Substitutions in a nanobody against a Bacillota helix-turn-helix regulator

Target, a helix-turn-helix transcriptional regulator from Bacillota: MKISYHRLLKLMIDKNMKKKDLQALTGLSASSIAKLSRDEMISMDALIKICAVFGVQFSDVVEIVYENADDTGQ

Starting nanobody (both chains numbered sequentially): QVQLVESGGGLVQPGGSLRLSCAASGFTGPITLFAWFRQAPGKEREGVSWLYIGVDLITYVDSVKDRFTISRHNANNTVYLQMNMLKPEDTAIYYCAALELRRTGGLRTLTLYWGQGTQVTVSS

Co-folded model of the target and the binder:
Amino acid sequence: MKISYHRLLKLMIDKNMKKKDLQALTGLSASSIAKLSRDEMISMDALIKICAVFGVQFSDVVEIVYENADDTGQ
Amino acid sequence: QVQLVESGGGLVQPGGSLRLSCAASGFTGPITLFAWFRQAPGKEREGVSWLYIGVDLITYVDSVKDRFTISRHNANNTVYLQMNMLKPEDTAIYYCAALELRRTGGLRTLTLYWGQGTQVTVSS
């Protein structure tokens, strides 16, 4: 089971927002911003700040990828 | 026209206090974020405090936590930064910023606006 920030990255493209802009608007560390590109876990506090910037819900930013679900339909 | 006007800067001794104000006007869409940034001579602009309107979340950079307080008055769209226990390293130009959610050509966009800045100097 993995997580994905693909929806967040798509939101950023749609809003013409770069990682540097997101960092400024959220106050997150450079290391936390880098985790978004690597699909790594960030804190709930960090997710809340990101959601607040865009005015969206958690599901608009991050999703769980269920690897077993893809294997079961064979 | 969107306008952010800072005031309340000045010269203060270490340990002193200042209250910065930011008057916001001319917005046509909802403001989703008010923030304070600062820029010391020869350094990049850095975030100080963030007030996220929709979720009533307030955050601070670690170096000012427990010393600075961001607040706002809804009635006059004014944001404040109360700065206590000031240190020489707090010396900078302080900028107010606001993030507006606007509809432009049927699209929803986010636009960040900046004030002109107000100087804060902490010196003996």

All structures and outcomes below were predicted by computation, and none was checked by experiment.

Round 1. The binder received p.Tyr52Phe in CDR2 and p.Arg108Gly in CDR3. Tyr52 had hydrogen-bonded to the target's Leu25 backbone and touched its Lys49 and Ala52; Arg108 had bonded through its own backbone to target Lys15. Predicted affinity increased, and this became the working design. Phe52 lay against target Thr26, Lys49, Ala52 and Val53, while Gly108 kept the backbone bond. New hydrogen bonds joined binder Thr32 to the target's Val53 backbone and binder Thr59 to target Lys49. Losing the hydroxyl may have let the ring settle better, though neither substitution was tested alone.

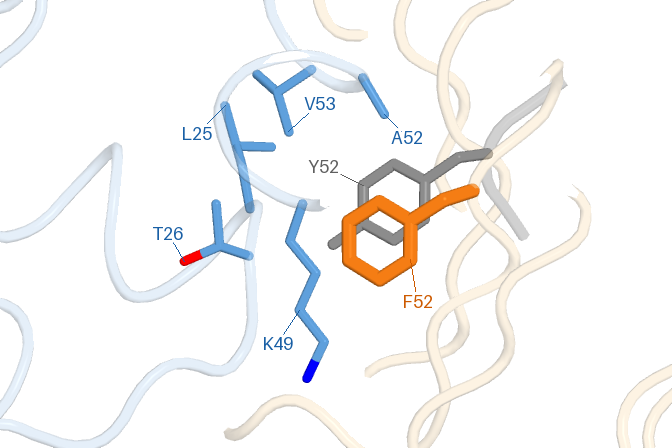
The p.Tyr52Phe site, with the old side chain gray, the new one orange, and target Leu25, Thr26, Lys49, Ala52 and Val53 blue. Each close-up shows one of several predicted models, with close polar atoms joined by dashes; some don't hold up in repeat predictions, and the text doesn't count them.

Round 2. In CDR2, p.Val55Phe was paired with p.Thr59Gln. Val55 had touched target Ile48, and Thr59 had bonded to target Lys49. The pair was computed to be strongly unfavorable and was dropped. Phe55 reached target Ile48 and Ala52, and Gln59 bonded to the target's Gly27 backbone as well as Lys49. These added contacts did not explain the loss, although larger side chains might have strained the fit.

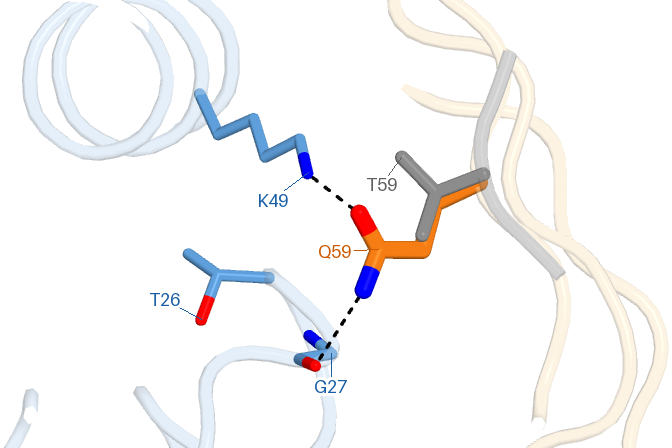
The p.Thr59Gln substitution beside target Thr26, Gly27 and Lys49.

Round 3. CDR1 took p.Leu33Val and CDR2 took p.Trp50Gln. Leu33 had rested on target Leu25; Trp50 had covered target Thr26 and Gly27 and hydrogen-bonded to the Ala24 backbone. Predicted affinity decreased sharply, so the working design stood. The variant could not be placed reliably on the target. Shrinking both side chains probably removed important nonpolar packing.

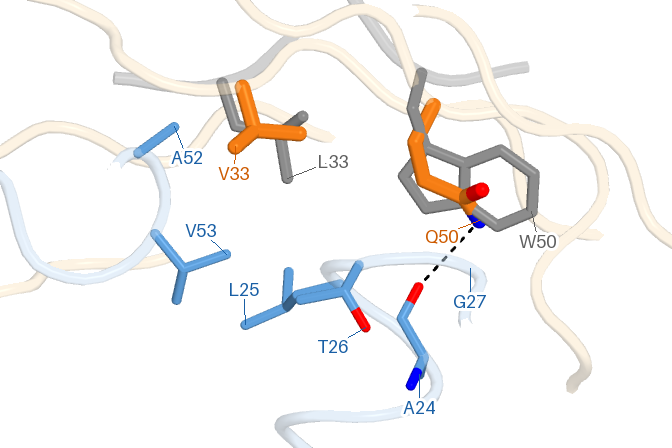
The p.Trp50Gln and p.Leu33Val sites with target Ala24 through Gly27, Ala52 and Val53.

Round 4. The substitutions were p.Leu101His and p.Arg103Thr, both in CDR3. Leu101 had grazed target Phe54 and Gly55, and Arg103 had hydrogen-bonded to that glycine's backbone. Together they were expected to reduce affinity and were not kept. His101 packed more closely, but Thr103 made no lasting contact, and binder Thr32 and Phe52 both let go of target Val53. Those losses plausibly outweighed the local gain.

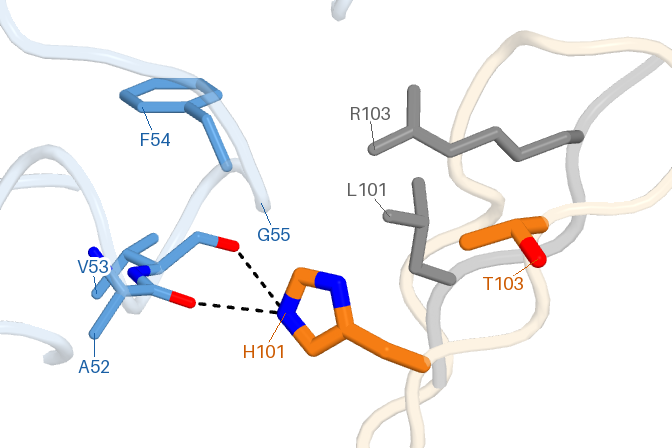
The p.Leu101His and p.Arg103Thr sites near target Ala52 through Gly55.

Round 5. The reversion p.Phe52Tyr came with p.Leu99Val in CDR3. Phe52 had contacted target Thr26, Lys49, Ala52 and Val53, and Leu99 had also touched Val53. The combination was computed to be unfavorable and was set aside. Tyr52 regained its bond to the target's Leu25 backbone, and Val99 shifted onto Leu25, leaving neither on target Val53. Binder Trp50, Val55 and Thr59 also lost interactions. The restored hydrogen bond apparently did not compensate for the disturbed packing.

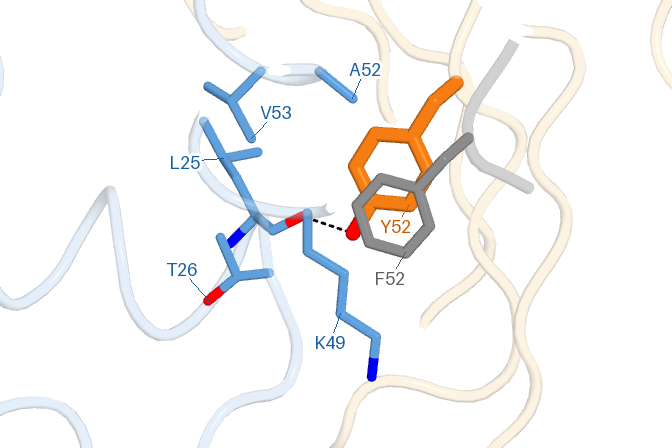
The p.Phe52Tyr substitution among target Leu25, Thr26, Lys49, Ala52 and Val53.

Round 6. A single substitution, p.Val55Ala, shortened the CDR2 residue that had leaned on target Ile48. Predicted affinity was essentially unchanged, and valine stayed. Ala55 only brushed target Ile48 and Ala52, suggesting that close packing here contributed little.

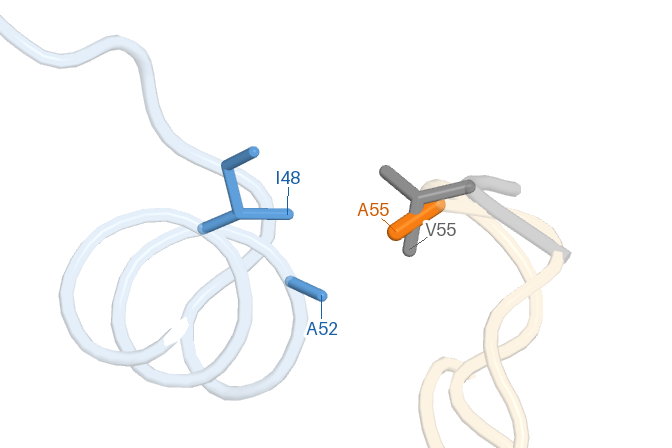
The p.Val55Ala site with target Ile48 and Ala52.

Round 7. Here p.Phe52Leu accompanied p.Leu112Lys in CDR3. Phe52 had sat among target Thr26, Lys49, Ala52 and Val53, and Leu112 against target Leu25. The pair was expected to reduce affinity greatly and was discarded. No dependable binding arrangement emerged. Losing the aromatic ring, placing a charge beside a nonpolar leucine, or both could have been responsible.

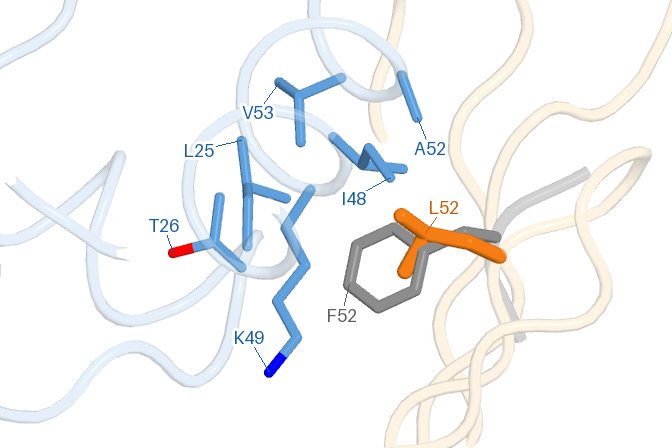
The p.Phe52Leu site with target Leu25, Thr26, Ile48, Lys49, Ala52 and Val53.

Round 8. On its own, p.Phe52His replaced the ring that had touched target Thr26, Lys49, Ala52 and Val53. Predicted affinity decreased, and phenylalanine was retained. His52 bonded to the target's Thr26 backbone and still touched Lys49, but left Ala52 and Val53. Binder Thr32 lost its hydrogen bond, and binder Leu110 came off target Lys15. As with tyrosine, a more polar ring seemed to trade useful hydrophobic contact for a backbone bond.

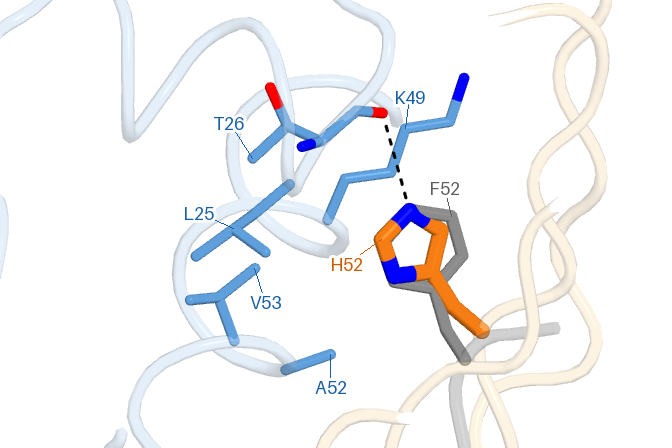
The p.Phe52His substitution beside target Leu25, Thr26, Lys49, Ala52 and Val53.

Round 9. In CDR3, p.Gly108Trp replaced a residue whose backbone had bonded to target Lys15. It was computed to be unfavorable, so glycine remained. Trp108 kept that bond without adding contacts, while binder Arg103 lost its bond to target Gly55. The loop may have preferred glycine's flexibility to a bulky side chain with no partner.

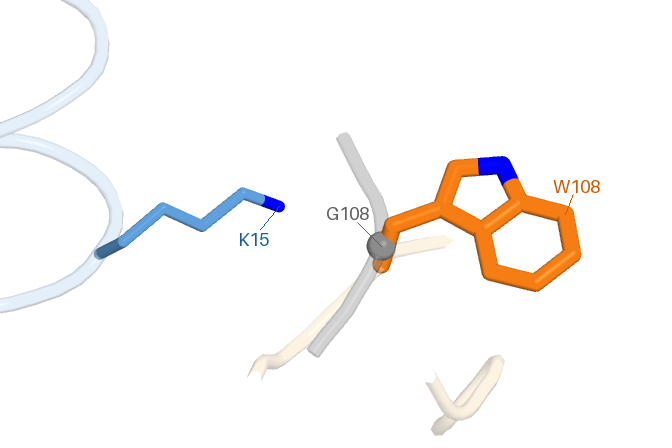
The p.Gly108Trp site with target Lys15.

Round 10. CDR1 received p.Pro30Arg, where proline had made no consistent contact with the target. The substitution was expected to enhance affinity and entered the working design. Arg30 only skimmed target Gly55, and binder Leu57 moved from target Lys49 to Ile48. These small changes offered little explanation; releasing proline's constraint on the backbone was one possibility.

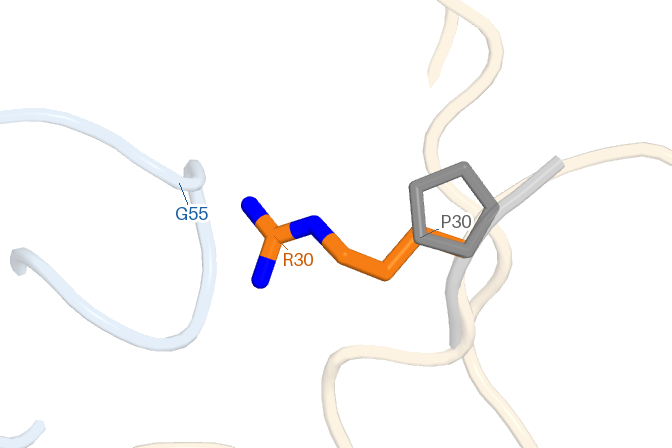
The p.Pro30Arg substitution near target Gly55.

Round 11. The next pair was p.Phe52Glu and p.Leu99Ala. Both old residues had touched target Val53, with Phe52 also meeting Thr26, Lys49 and Ala52. A large decrease in predicted affinity followed, and neither was carried forward. The modelled complex was too uncertain to assign contacts. A carboxylate on a largely nonpolar patch, together with a shortened leucine, probably undermined the packing despite the nearby target lysine.

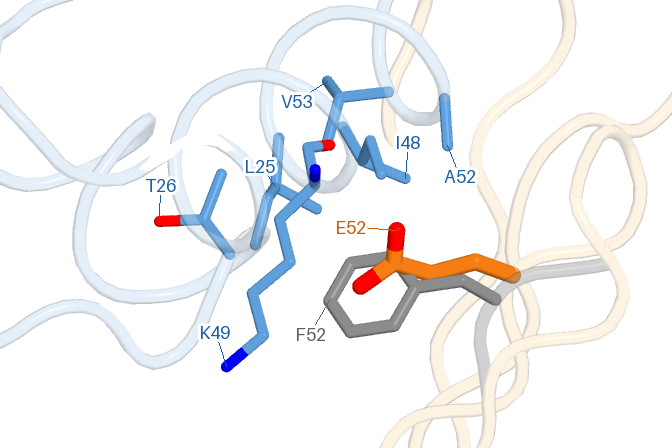
The p.Phe52Glu site with target Leu25, Thr26, Ile48, Lys49, Ala52 and Val53.

Round 12. This variant combined p.Phe52Ser with p.Leu101Phe. Phe52 had spanned target Thr26, Lys49, Ala52 and Val53, while Leu101 had lightly met target Phe54 and Gly55. It was computed to be highly unfavorable, leaving the working design as it was. Its position on the target was unresolved. Serine was probably too small and polar, and a ring added in CDR3 apparently could not stand in for the one removed.

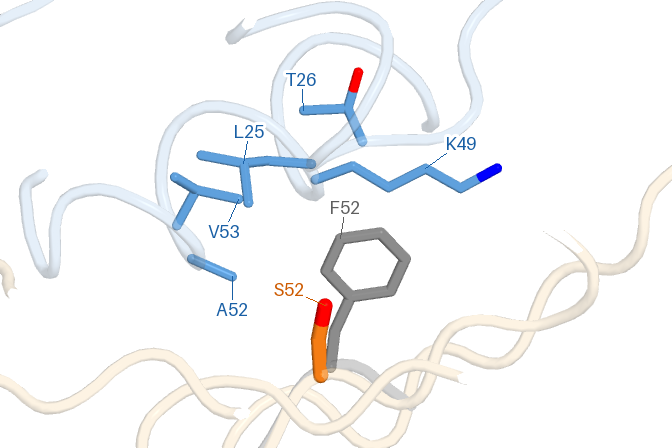
The p.Phe52Ser variant laid onto the earlier design's pose, with target Leu25, Thr26, Lys49, Ala52 and Val53.

Round 13. Adjacent binder residues in CDR2 changed through p.Ile53Val and p.Gly54Leu; neither had held a stable contact with the target. Predicted affinity increased, and both joined the working design. Binder Val53 still lacked a lasting contact, while binder Leu54 just reached target Ala52 and Gly55. Binder Leu57 returned to target Lys49, and binder Thr59 and Arg103 lost their hydrogen bonds. The contacts did not clearly explain the gain, which might have reflected a better loop shape.

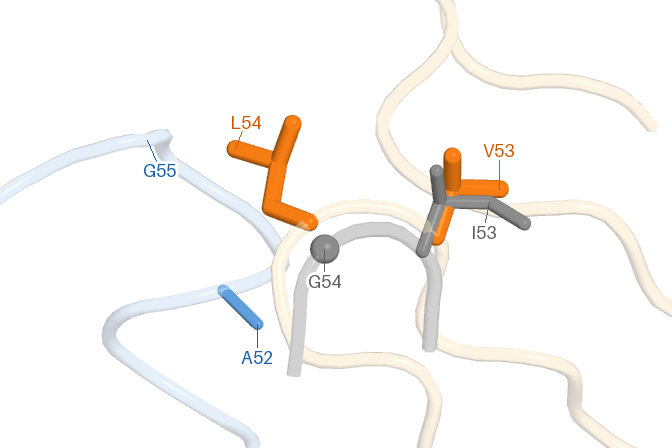
The p.Gly54Leu and p.Ile53Val sites with target Ala52 and Gly55.

Round 14. In CDR1, p.Thr32Val replaced the threonine that had hydrogen-bonded to the target's Val53 backbone. The effect was computed to be about neutral, and threonine was kept. Val32 packed against the same target residue, so nonpolar contact from a similarly shaped side chain may have offset the lost bond. Binder Arg103 also regained its bond to target Gly55.

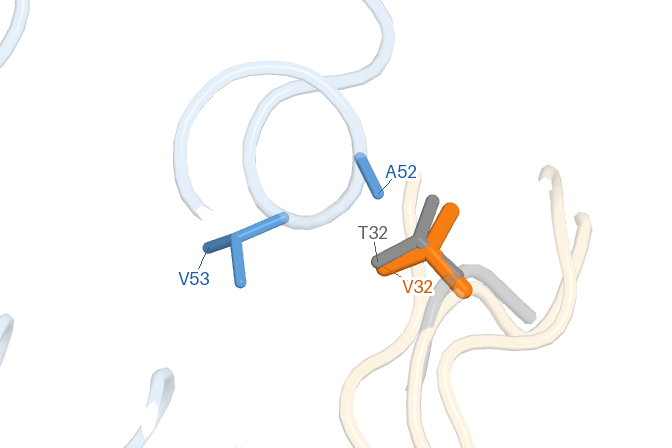
The p.Thr32Val substitution beside target Ala52 and Val53.

Round 15. The binder took p.Thr32Met and p.Trp50Thr. Thr32 had bonded to the target's Val53 backbone; Trp50 had bonded to its Ala24 backbone and lain across Thr26 and Gly27. This pair was expected to reduce affinity substantially and was rejected. Met32 made only glancing contact with target Ala52 through Gly55. Thr50 bonded to the target's Leu25 backbone, and binder Phe37 replaced Leu112 against that leucine. As in round 3, losing the broad indole surface was a likely cause, though it was never isolated.

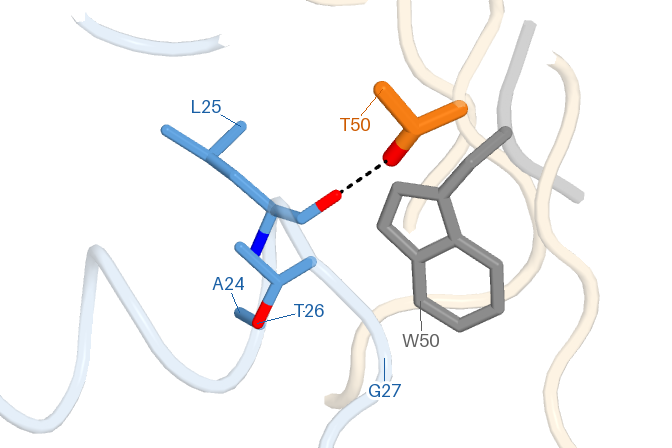
The p.Trp50Thr site with target Ala24, Leu25, Thr26 and Gly27.

Round 16. CDR1 and CDR2 received p.Arg30Ile and p.Val55Ile. In the working design, Arg30 had no persistent target contact, and Val55 touched target Ile48 and Ala52. Predicted affinity stayed about level, and neither was adopted. Ile30 likewise found no steady partner, and Ile55 retained only target Ala52. This hinted that round 10 owed more to removing proline than to adding charge.

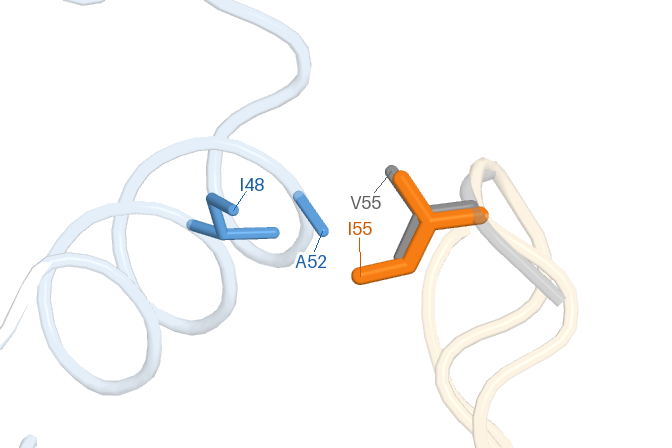
The p.Val55Ile substitution near target Ile48 and Ala52.

The best design came from round 13 and carried p.Pro30Arg, p.Tyr52Phe, p.Ile53Val, p.Gly54Leu and p.Arg108Gly. Its interface was modelled with confidence, and its predicted affinity was far above that of the start.

Final nanobody: QVQLVESGGGLVQPGGSLRLSCAASGFTGRITLFAWFRQAPGKEREGVSWLFVLVDLITYVDSVKDRFTISRHNANNTVYLQMNMLKPEDTAIYYCAALELRRTGGLGTLTLYWGQGTQVTVSS

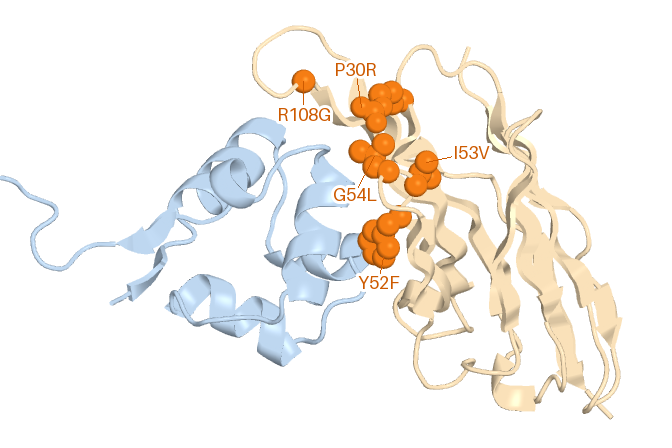
The whole final complex, with the target pale blue, the binder pale orange, and side chains differing from the start as orange spheres.

Overall, the predictions favored an aromatic, hydrophobic center: binder Phe52 against target Thr26, Lys49, Ala52 and Val53, and binder Trp50 over target Thr26 and Gly27, bonded to the Ala24 backbone. Binder leucines surrounded it, with Leu33 and Leu112 on target Leu25, Leu99 on target Val53, and Leu110 on target Lys15 and Phe54. Polar links included a salt bridge from framework Glu44 to target Lys20, never probed, and the backbone bond from binder Gly108 to target Lys15.

The predictions also favored replacing binder Pro30 and pairing binder Val53 with Leu54. They tolerated threonine or valine at binder position 32 and aliphatic residues at 55. They disfavored histidine at 52 and tryptophan at 108 and, on the evidence of paired substitutions only, other departures from Phe52, smaller residues at 33, 50 or 99, lysine at 112, Phe55 with Gln59, and His101 with Thr103. New hydrogen bonds generally did not make up for lost central packing.